Target (ferredoxin from Emticicia): MIPQKYQACIDACADCIVACKDASTEDLKEDDIEMMARSIKLDHDCAAVCILAMQSMASDSELVKQICKLCVEVCTICAEECDKYDYMEQCKICSEACRKCAIECAKM

Starting design (an 83-residue minibinder): MSERAKRLNKYLLEMKKYATGFTDLPDFVDEGGEIDDYPESLSIAELAETMGEIANFVNNHKEFKDEAEEVMEAFIEEVRKKL

This is the structural model for those sequences.
Amino acid sequence: MIPQKYQACIDACADCIVACKDASTEDLKEDDIEMMARSIKLDHDCAAVCILAMQSMASDSELVKQICKLCVEVCTICAEECDKYDYMEQCKICSEACRKCAIECAKM
Amino acid sequence: MSERAKRLNKYLLEMKKYATGFTDLPDFVDEGGEIDDYPESLSIAELAETMGEIANFVNNHKEFKDEAEEVMEAFIEEVRKKL
């Protein structure tokens, strides 16, 4: 049974993973991929760290606090980069999801 | 190789002796005993995957918590450099 104290954070990480994967996929369809290269990289990196955070919470890891602290940092940087492209729906959604995830990870 | 890298490699080799089942810790030493530029050679995704393996290992081997925390701090620092 997943500890109740993690549930909101796990849900936010799951939403963030989906939003980051959608954003990176949609961003690759843009004419100027080189302009968006950092955003695409950060979407990928953020999804990977959110997966790590979910795994650590699901297993009640001894290292959950360190991992969630890292997740806050990565999600914050990813959201800041996505904000540069907030005229694109997928980037706006991704930025919102990353910030919600950072807020929830900061509580752990 | 720095003293920190030597210490981290020693910790991972010690933990690897007890790793069993589905989760394996990474191999930092080749057949000749040489150590690559670890963790600097890994992408953020590779670092995150390895961190997950270490976290899972420690849940079953809590005697290694302090060593694992030091390894995790080094991985976290490397992620920060790559952001």

The site on the target was mostly helical. It had a hydrophobic stretch (A48, V49, L52, L63, I67, L70, V74, I77), polar and charged residues including K41, D45, Q66 and E73, and a loop carrying S61 and E62. The binder met it mainly with helices 4 and 5. All structures and binding outcomes here were predicted computationally, and none was measured in an experiment.

Each candidate was made from, and compared with, the best design so far, called the reference. Edits always refer to binder residues.

## Candidate 1: K62N/E69G

Binder K62, in a loop, formed a salt bridge with target E62, while E69 in helix 5 rested against target Q66. The pair was predicted to be harmless, but brought no gain and was not kept. N62 only grazed target E62, and G69 made a backbone hydrogen bond to target Q66. The lost bridge may have been dispensable because binder K65 also paired with that glutamate.

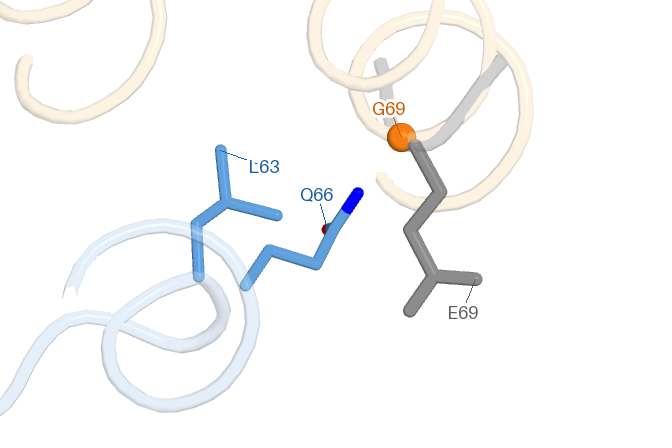
E69G beside target L63 and Q66, with the old side chain in gray, the new one in orange and target residues in blue. In every panel, a dashed line is a polar contact in that particular model; a bond that most other predictions lack is treated as absent in the text.

## Candidate 2: E73R/K82F

In helix 5, binder E73 hydrogen-bonded to target Q66, and K82 made a backbone hydrogen bond to target K41. This candidate came out far behind in the prediction. The binder could not be placed reliably, so there were no trustworthy contacts to explain the drop.

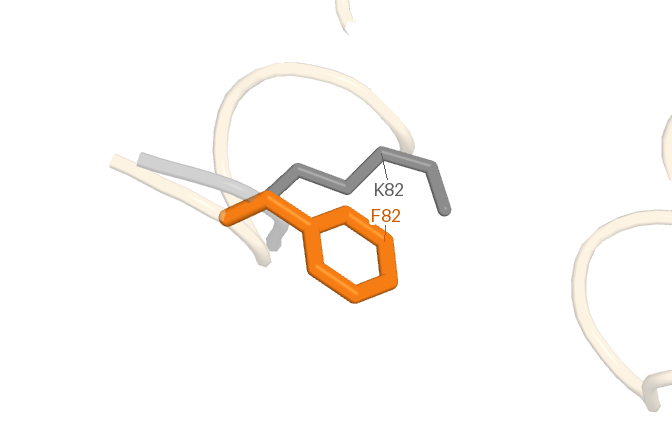
K82F, with no target residue near enough to be drawn.

## Candidate 3: A48R/L83F

Binder A48 in helix 4 sat against target A48 and L52. The terminal L83 touched target V74 and I77 and made a backbone hydrogen bond to target R38. Predicted affinity was lower. R48 added target V49, whereas F83 kept only target I77, and binder M51 lost target L52. A charge on the hydrophobic patch or a poorly fitting ring could have been responsible.

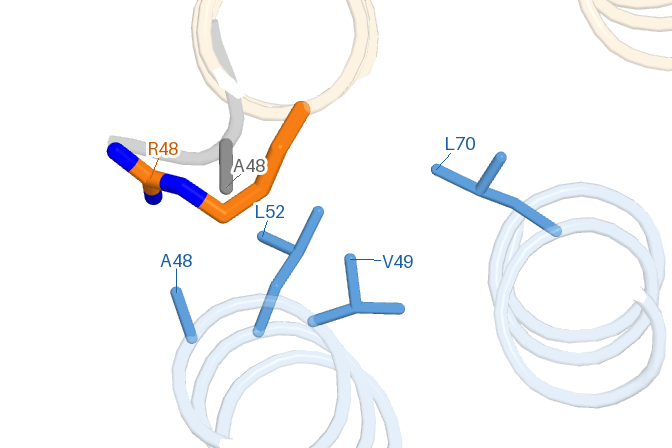
A48R with target A48, V49, L52 and L70.

## Candidate 4: E73W/L83F

Aromatic residues replaced binder E73, the hydrogen-bond partner of target Q66, and L83, which lay on target V74 and I77. The edits were predicted to weaken binding greatly. W73 leaned on target Q66 and K69 without the hydrogen bond, and F83 touched target L42 and I77. Binder K82 also lost its bond to target K41, suggesting that the added bulk shifted the binder.

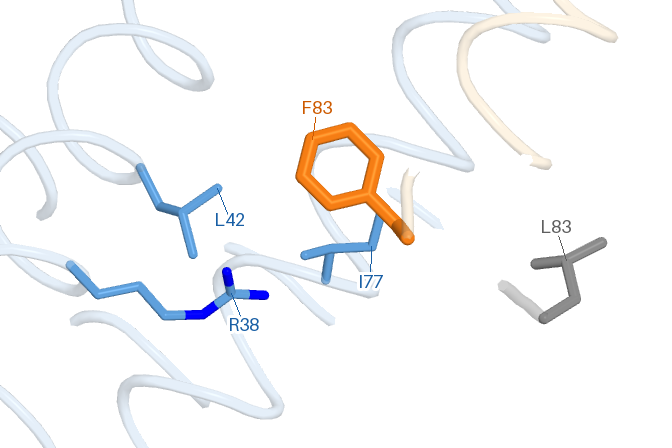
L83F near target R38, L42 and I77, with the old binder laid onto the new pose.

## Candidate 5: I44L/K65I

Binder I44 in helix 4 touched target D45, and K65 in helix 5 formed a salt bridge with target E62. Predicted affinity was about the same, leaving the starting design as the reference. L44 kept its contact, and I65 lay against target E62 and L63. The new nonpolar contact may have offset the missing charge pair.

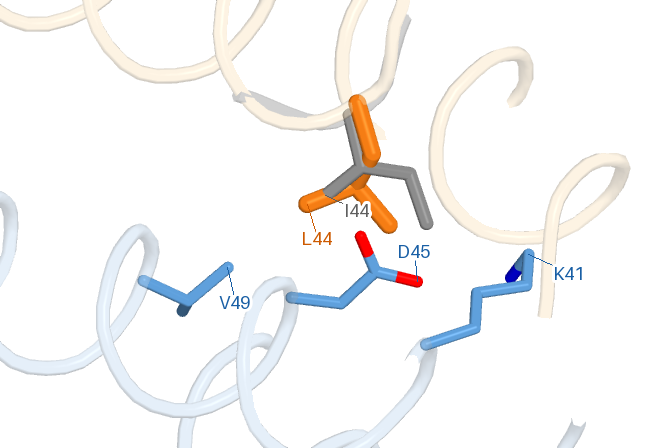
I44L with target K41, D45 and V49.

## Candidate 6: A48T/E69A

Binder A48 had contacted target A48 and L52, and E69 had contacted target Q66. The candidate came out ahead in the prediction and became the reference. T48 also reached target V49, A69 made a backbone hydrogen bond to target Q66, and binder A55, V58 and N59 gained contacts around target S61 and L63. Threonine plausibly filled the patch better than alanine, though neither edit was tested alone.

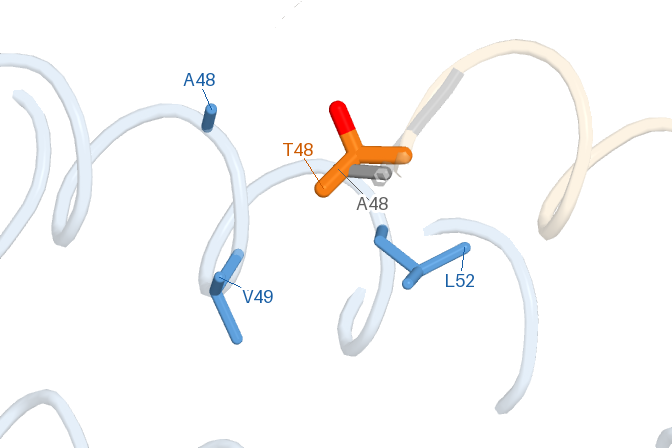
A48T with target A48, V49 and L52.

## Candidate 7: R80K/K82Y

Binder R80 in helix 5 formed a salt bridge with target E73, near the like charge of target K69, and K82 had its backbone bond to target K41. Predicted affinity was much lower. K80 preserved the bridge, but Y82 made no lasting contact. That points toward position 82, although contacts also changed elsewhere.

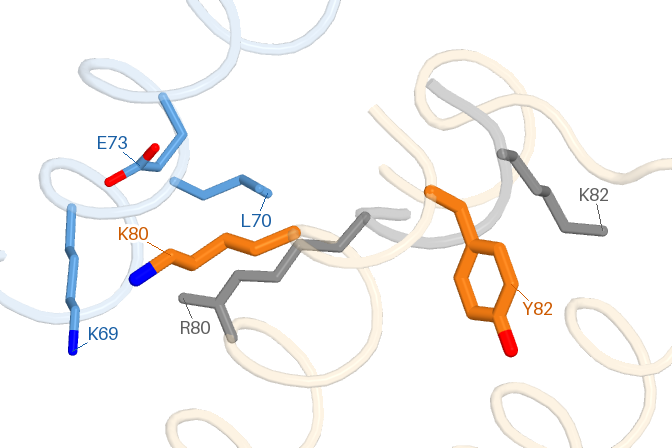
R80K/K82Y with target K69, L70 and E73.

## Candidate 8: K62R/I76V

Binder K62 paired with target E62, while I76 in helix 5 lay across target Q66 and L70. Together the edits were predicted to be harmful. R62 retained the salt bridge, but V76 reached only target L70, and binder A55 and N59 lost their contacts with target S61. Valine, one carbon smaller, probably left the interface less well filled.

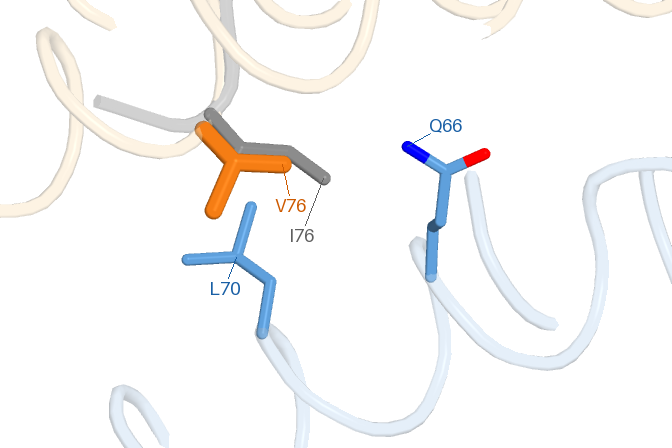
I76V with target Q66 and L70.

## Candidate 9: V58I/L83Y

Binder V58 in helix 4 touched target E62 and L63, and L83 touched target V74 and I77. This pair came out behind in the prediction. I58 kept only target L63, and Y83 only target I77. Like phenylalanine earlier, tyrosine lost target V74, suggesting that this spot suits a branched aliphatic side chain better than a flat ring.

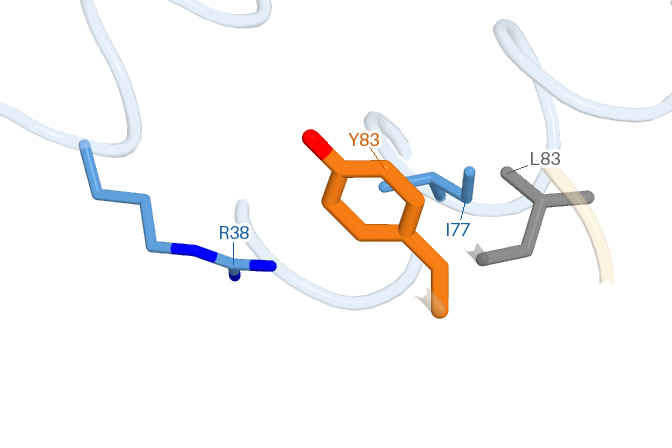
L83Y near target R38 and I77, with the old binder laid onto the new pose.

## Candidate 10: R80Y/K82D

These edits replaced binder R80, bridged to target E73, and K82, bonded through the backbone to target K41. They were predicted to weaken binding sharply. Y80 rested on target L70 and E73 with no charge pairing, and D82 scarcely reached target K41. Binder A69 and E73 also lost their hydrogen bonds to target Q66, so helix 5 may have been seated less well overall.

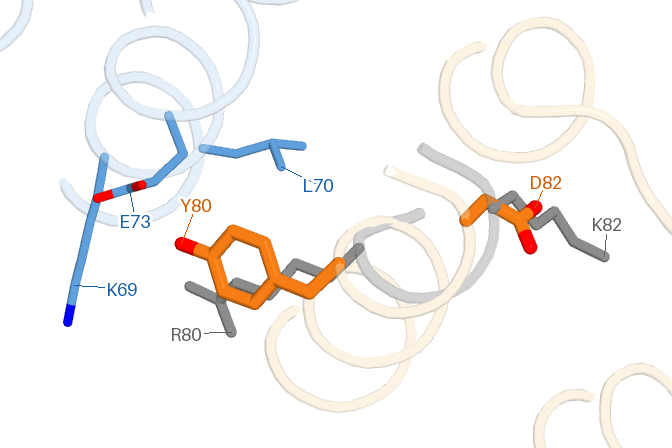
R80Y/K82D with target K69, L70 and E73.

## Candidate 11: P39L/A69E

Binder P39 in helix 3 had no stable target contact, and A69, here reverted to glutamate, made a backbone hydrogen bond to target Q66. Predicted affinity was higher, and both edits were carried forward. E69 kept that bond and added packing against target Q66, while L39 stayed off the interface. Some contacts elsewhere disappeared, so the contacts do not readily explain the gain. Removing a helical proline may have helped the binder's own fold.

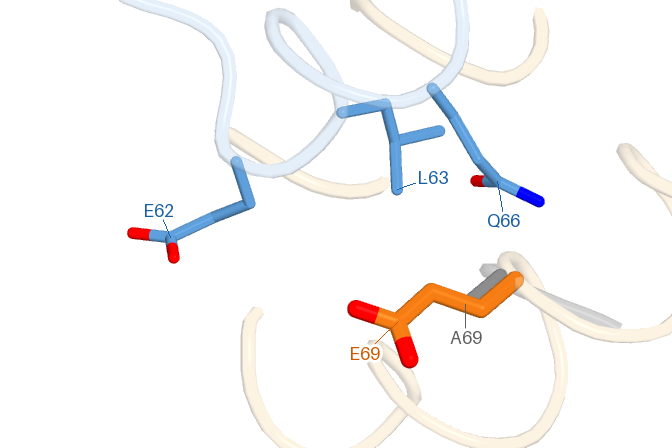
A69E with target E62, L63 and Q66.

## Candidate 12: T48L/E69M

Binder T48 covered target A48, V49 and L52, and E69 engaged target Q66. The candidate finished about level in the prediction and was set aside. L48 covered the same residues, and M69 added target L63, but binder N59 lost its hydrogen bonds to the target backbone. Position 48 apparently had room for a larger uncharged side chain.

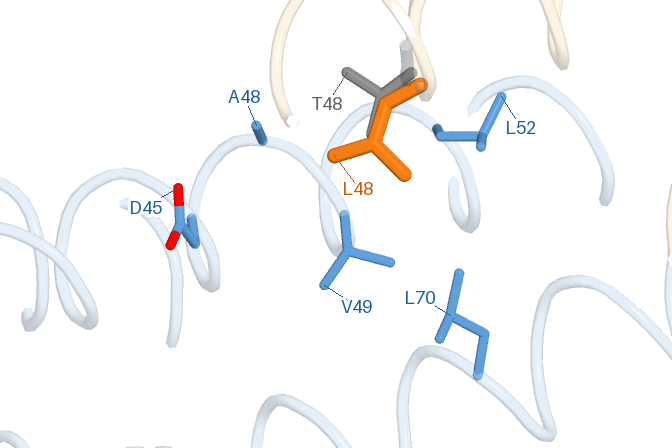
T48L with target D45, A48, V49, L52 and L70.

## Candidate 13: T48E/I76V

Binder T48 sat on target A48, V49 and L52, and I76 on target Q66 and L70. The combination was predicted to weaken binding. E48 hydrogen-bonded to the backbone of target V49 but lost target L52, and V76 again lost target Q66. A carboxylate is costly to bury on a nonpolar surface, but the smaller valine could equally have caused the decline.

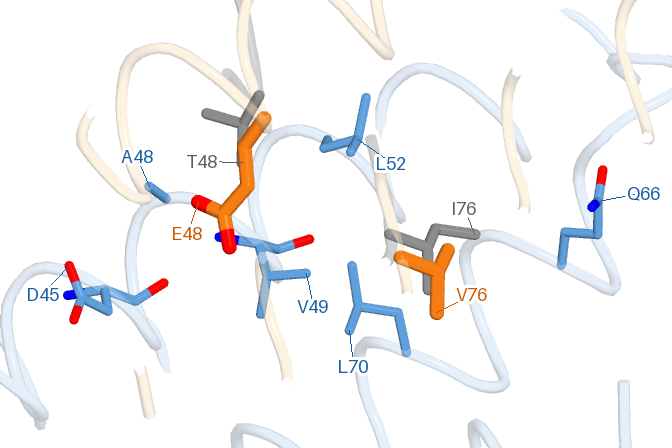
T48E/I76V with target D45, A48, V49, L52, Q66 and L70.

## Candidate 14: P26L/A45V

Binder P26 in helix 2 made no consistent target contact, and A45 in helix 4 only brushed target A48. The edits were predicted to be helpful, making this the new reference. V45 now packed against target A48, while L26 remained outside the interface. Valine may have closed a small gap, and replacing proline may have steadied helix 2. Their contributions could not be separated.

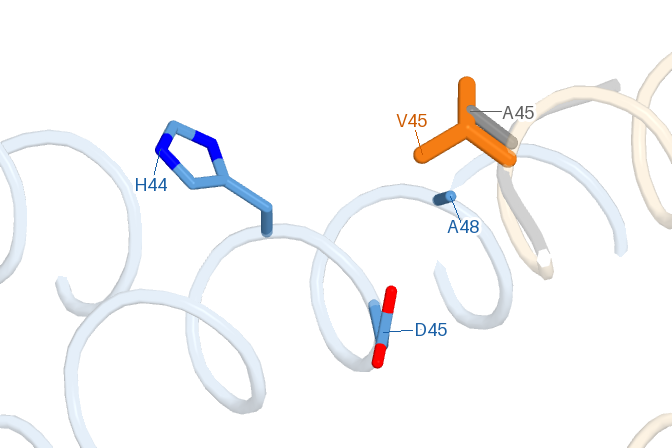
A45V with target H44, D45 and A48.

## Candidate 15: D30E/E69A

Binder D30 in helix 2 had no regular partner on the target, whereas E69 lay against target Q66. Predicted affinity hardly moved, and the reference stood. E30 found no partner either, and A69 kept the backbone bond to target Q66. The glutamate side chain at 69 therefore seemed to contribute little.

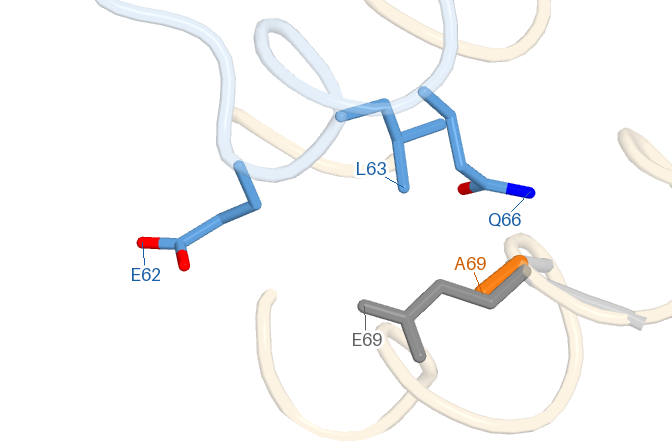
E69A with target E62, L63 and Q66.

## Candidate 16: N59G/R80Q

Binder N59 in helix 4 hydrogen-bonded to target S59 and the backbone of target E62, and touched target S61. Binder R80 paired with target E73. The edits were predicted to be harmless, though they were not adopted. G59 made no persistent contact, and Q80 hydrogen-bonded to target E73. The asparagine's network seemed less important than it looked, and a neutral donor could apparently stand in at 80.

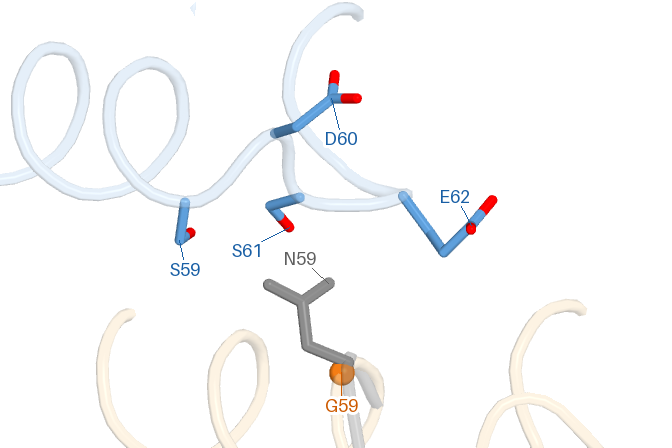
N59G with target S59, D60, S61 and E62.

## Candidate 17: V45L/E73D

Binder V45 rested on target A48, and binder E73 hydrogen-bonded to target Q66. The prediction was essentially a tie, so the reference stayed. L45 only skimmed target A48, while D73 preserved the hydrogen bond. Keeping a carboxylate may explain why this candidate fared better than those with arginine or tryptophan at 73.

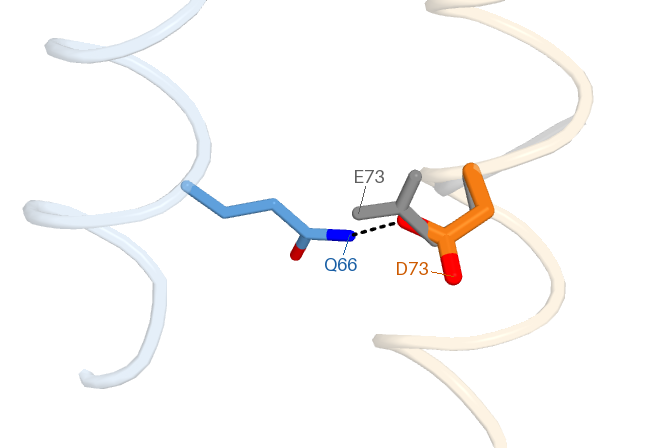
E73D with target Q66.

## Candidate 18: A55S/E69A

Binder A55 in helix 4 lightly touched target S61, L63 and I67, and E69 contacted target Q66. Predicted binding was about unchanged, and neither edit was kept. S55 hydrogen-bonded to target S61, and A69 retained the backbone bond to target Q66. The new bond may only have repaid the cost of taking a hydroxyl out of water.

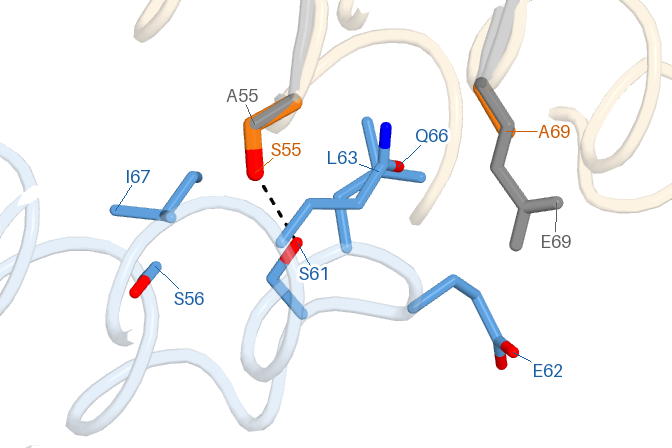
A55S/E69A with target S56, S61, E62, L63, Q66 and I67.

## The final design

Candidate 14 was the best overall, far ahead of the start in the prediction. It carried P26L/P39L/A45V/A48T, with position 69 back at its original glutamate, and its interface was modelled with confidence.

Final sequence: MSERAKRLNKYLLEMKKYATGFTDLLDFVDEGGEIDDYLESLSIVELTETMGEIANFVNNHKEFKDEAEEVMEAFIEEVRKKL

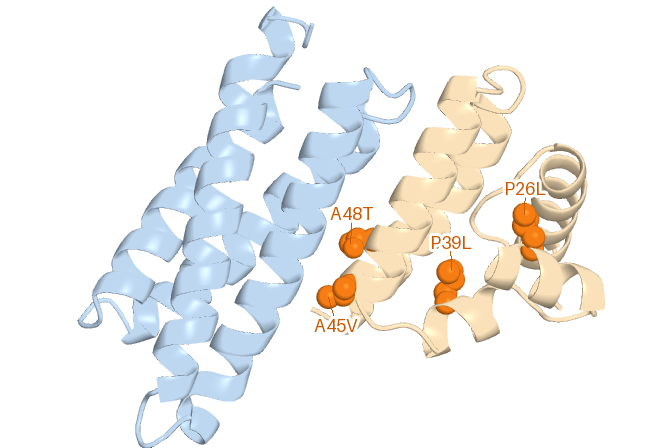
The final complex, with the target in pale blue, the binder in pale orange and side chains that differ from the start as orange spheres.

The predictions favor a binder that covers the target's hydrophobic stretch with moderately sized, uncharged side chains. In helix 4, that means valine or leucine at 45 and threonine or leucine at 48, which together with M51 face target A48, V49 and L52. Further along, binder M72, I76 and V79 cover target L63, I67 and L70, and binder L83 covers target V74 and I77.

Among polar contacts, they favor an acidic residue at binder 73 for target Q66, a hydrogen-bond donor at 80 for target E73, and binder K82 with its backbone bond to target K41. Binder positions 55, 59, 65 and 69 looked tolerant, and replacing helical prolines outside the interface accompanied gains.

The predictions argue against a charge at binder 48, valine at 76, aromatics at 83, arginine or tryptophan at 73, and aromatic or acidic replacements for K82. Since every edit was tried in a pair, these preferences remain inferences.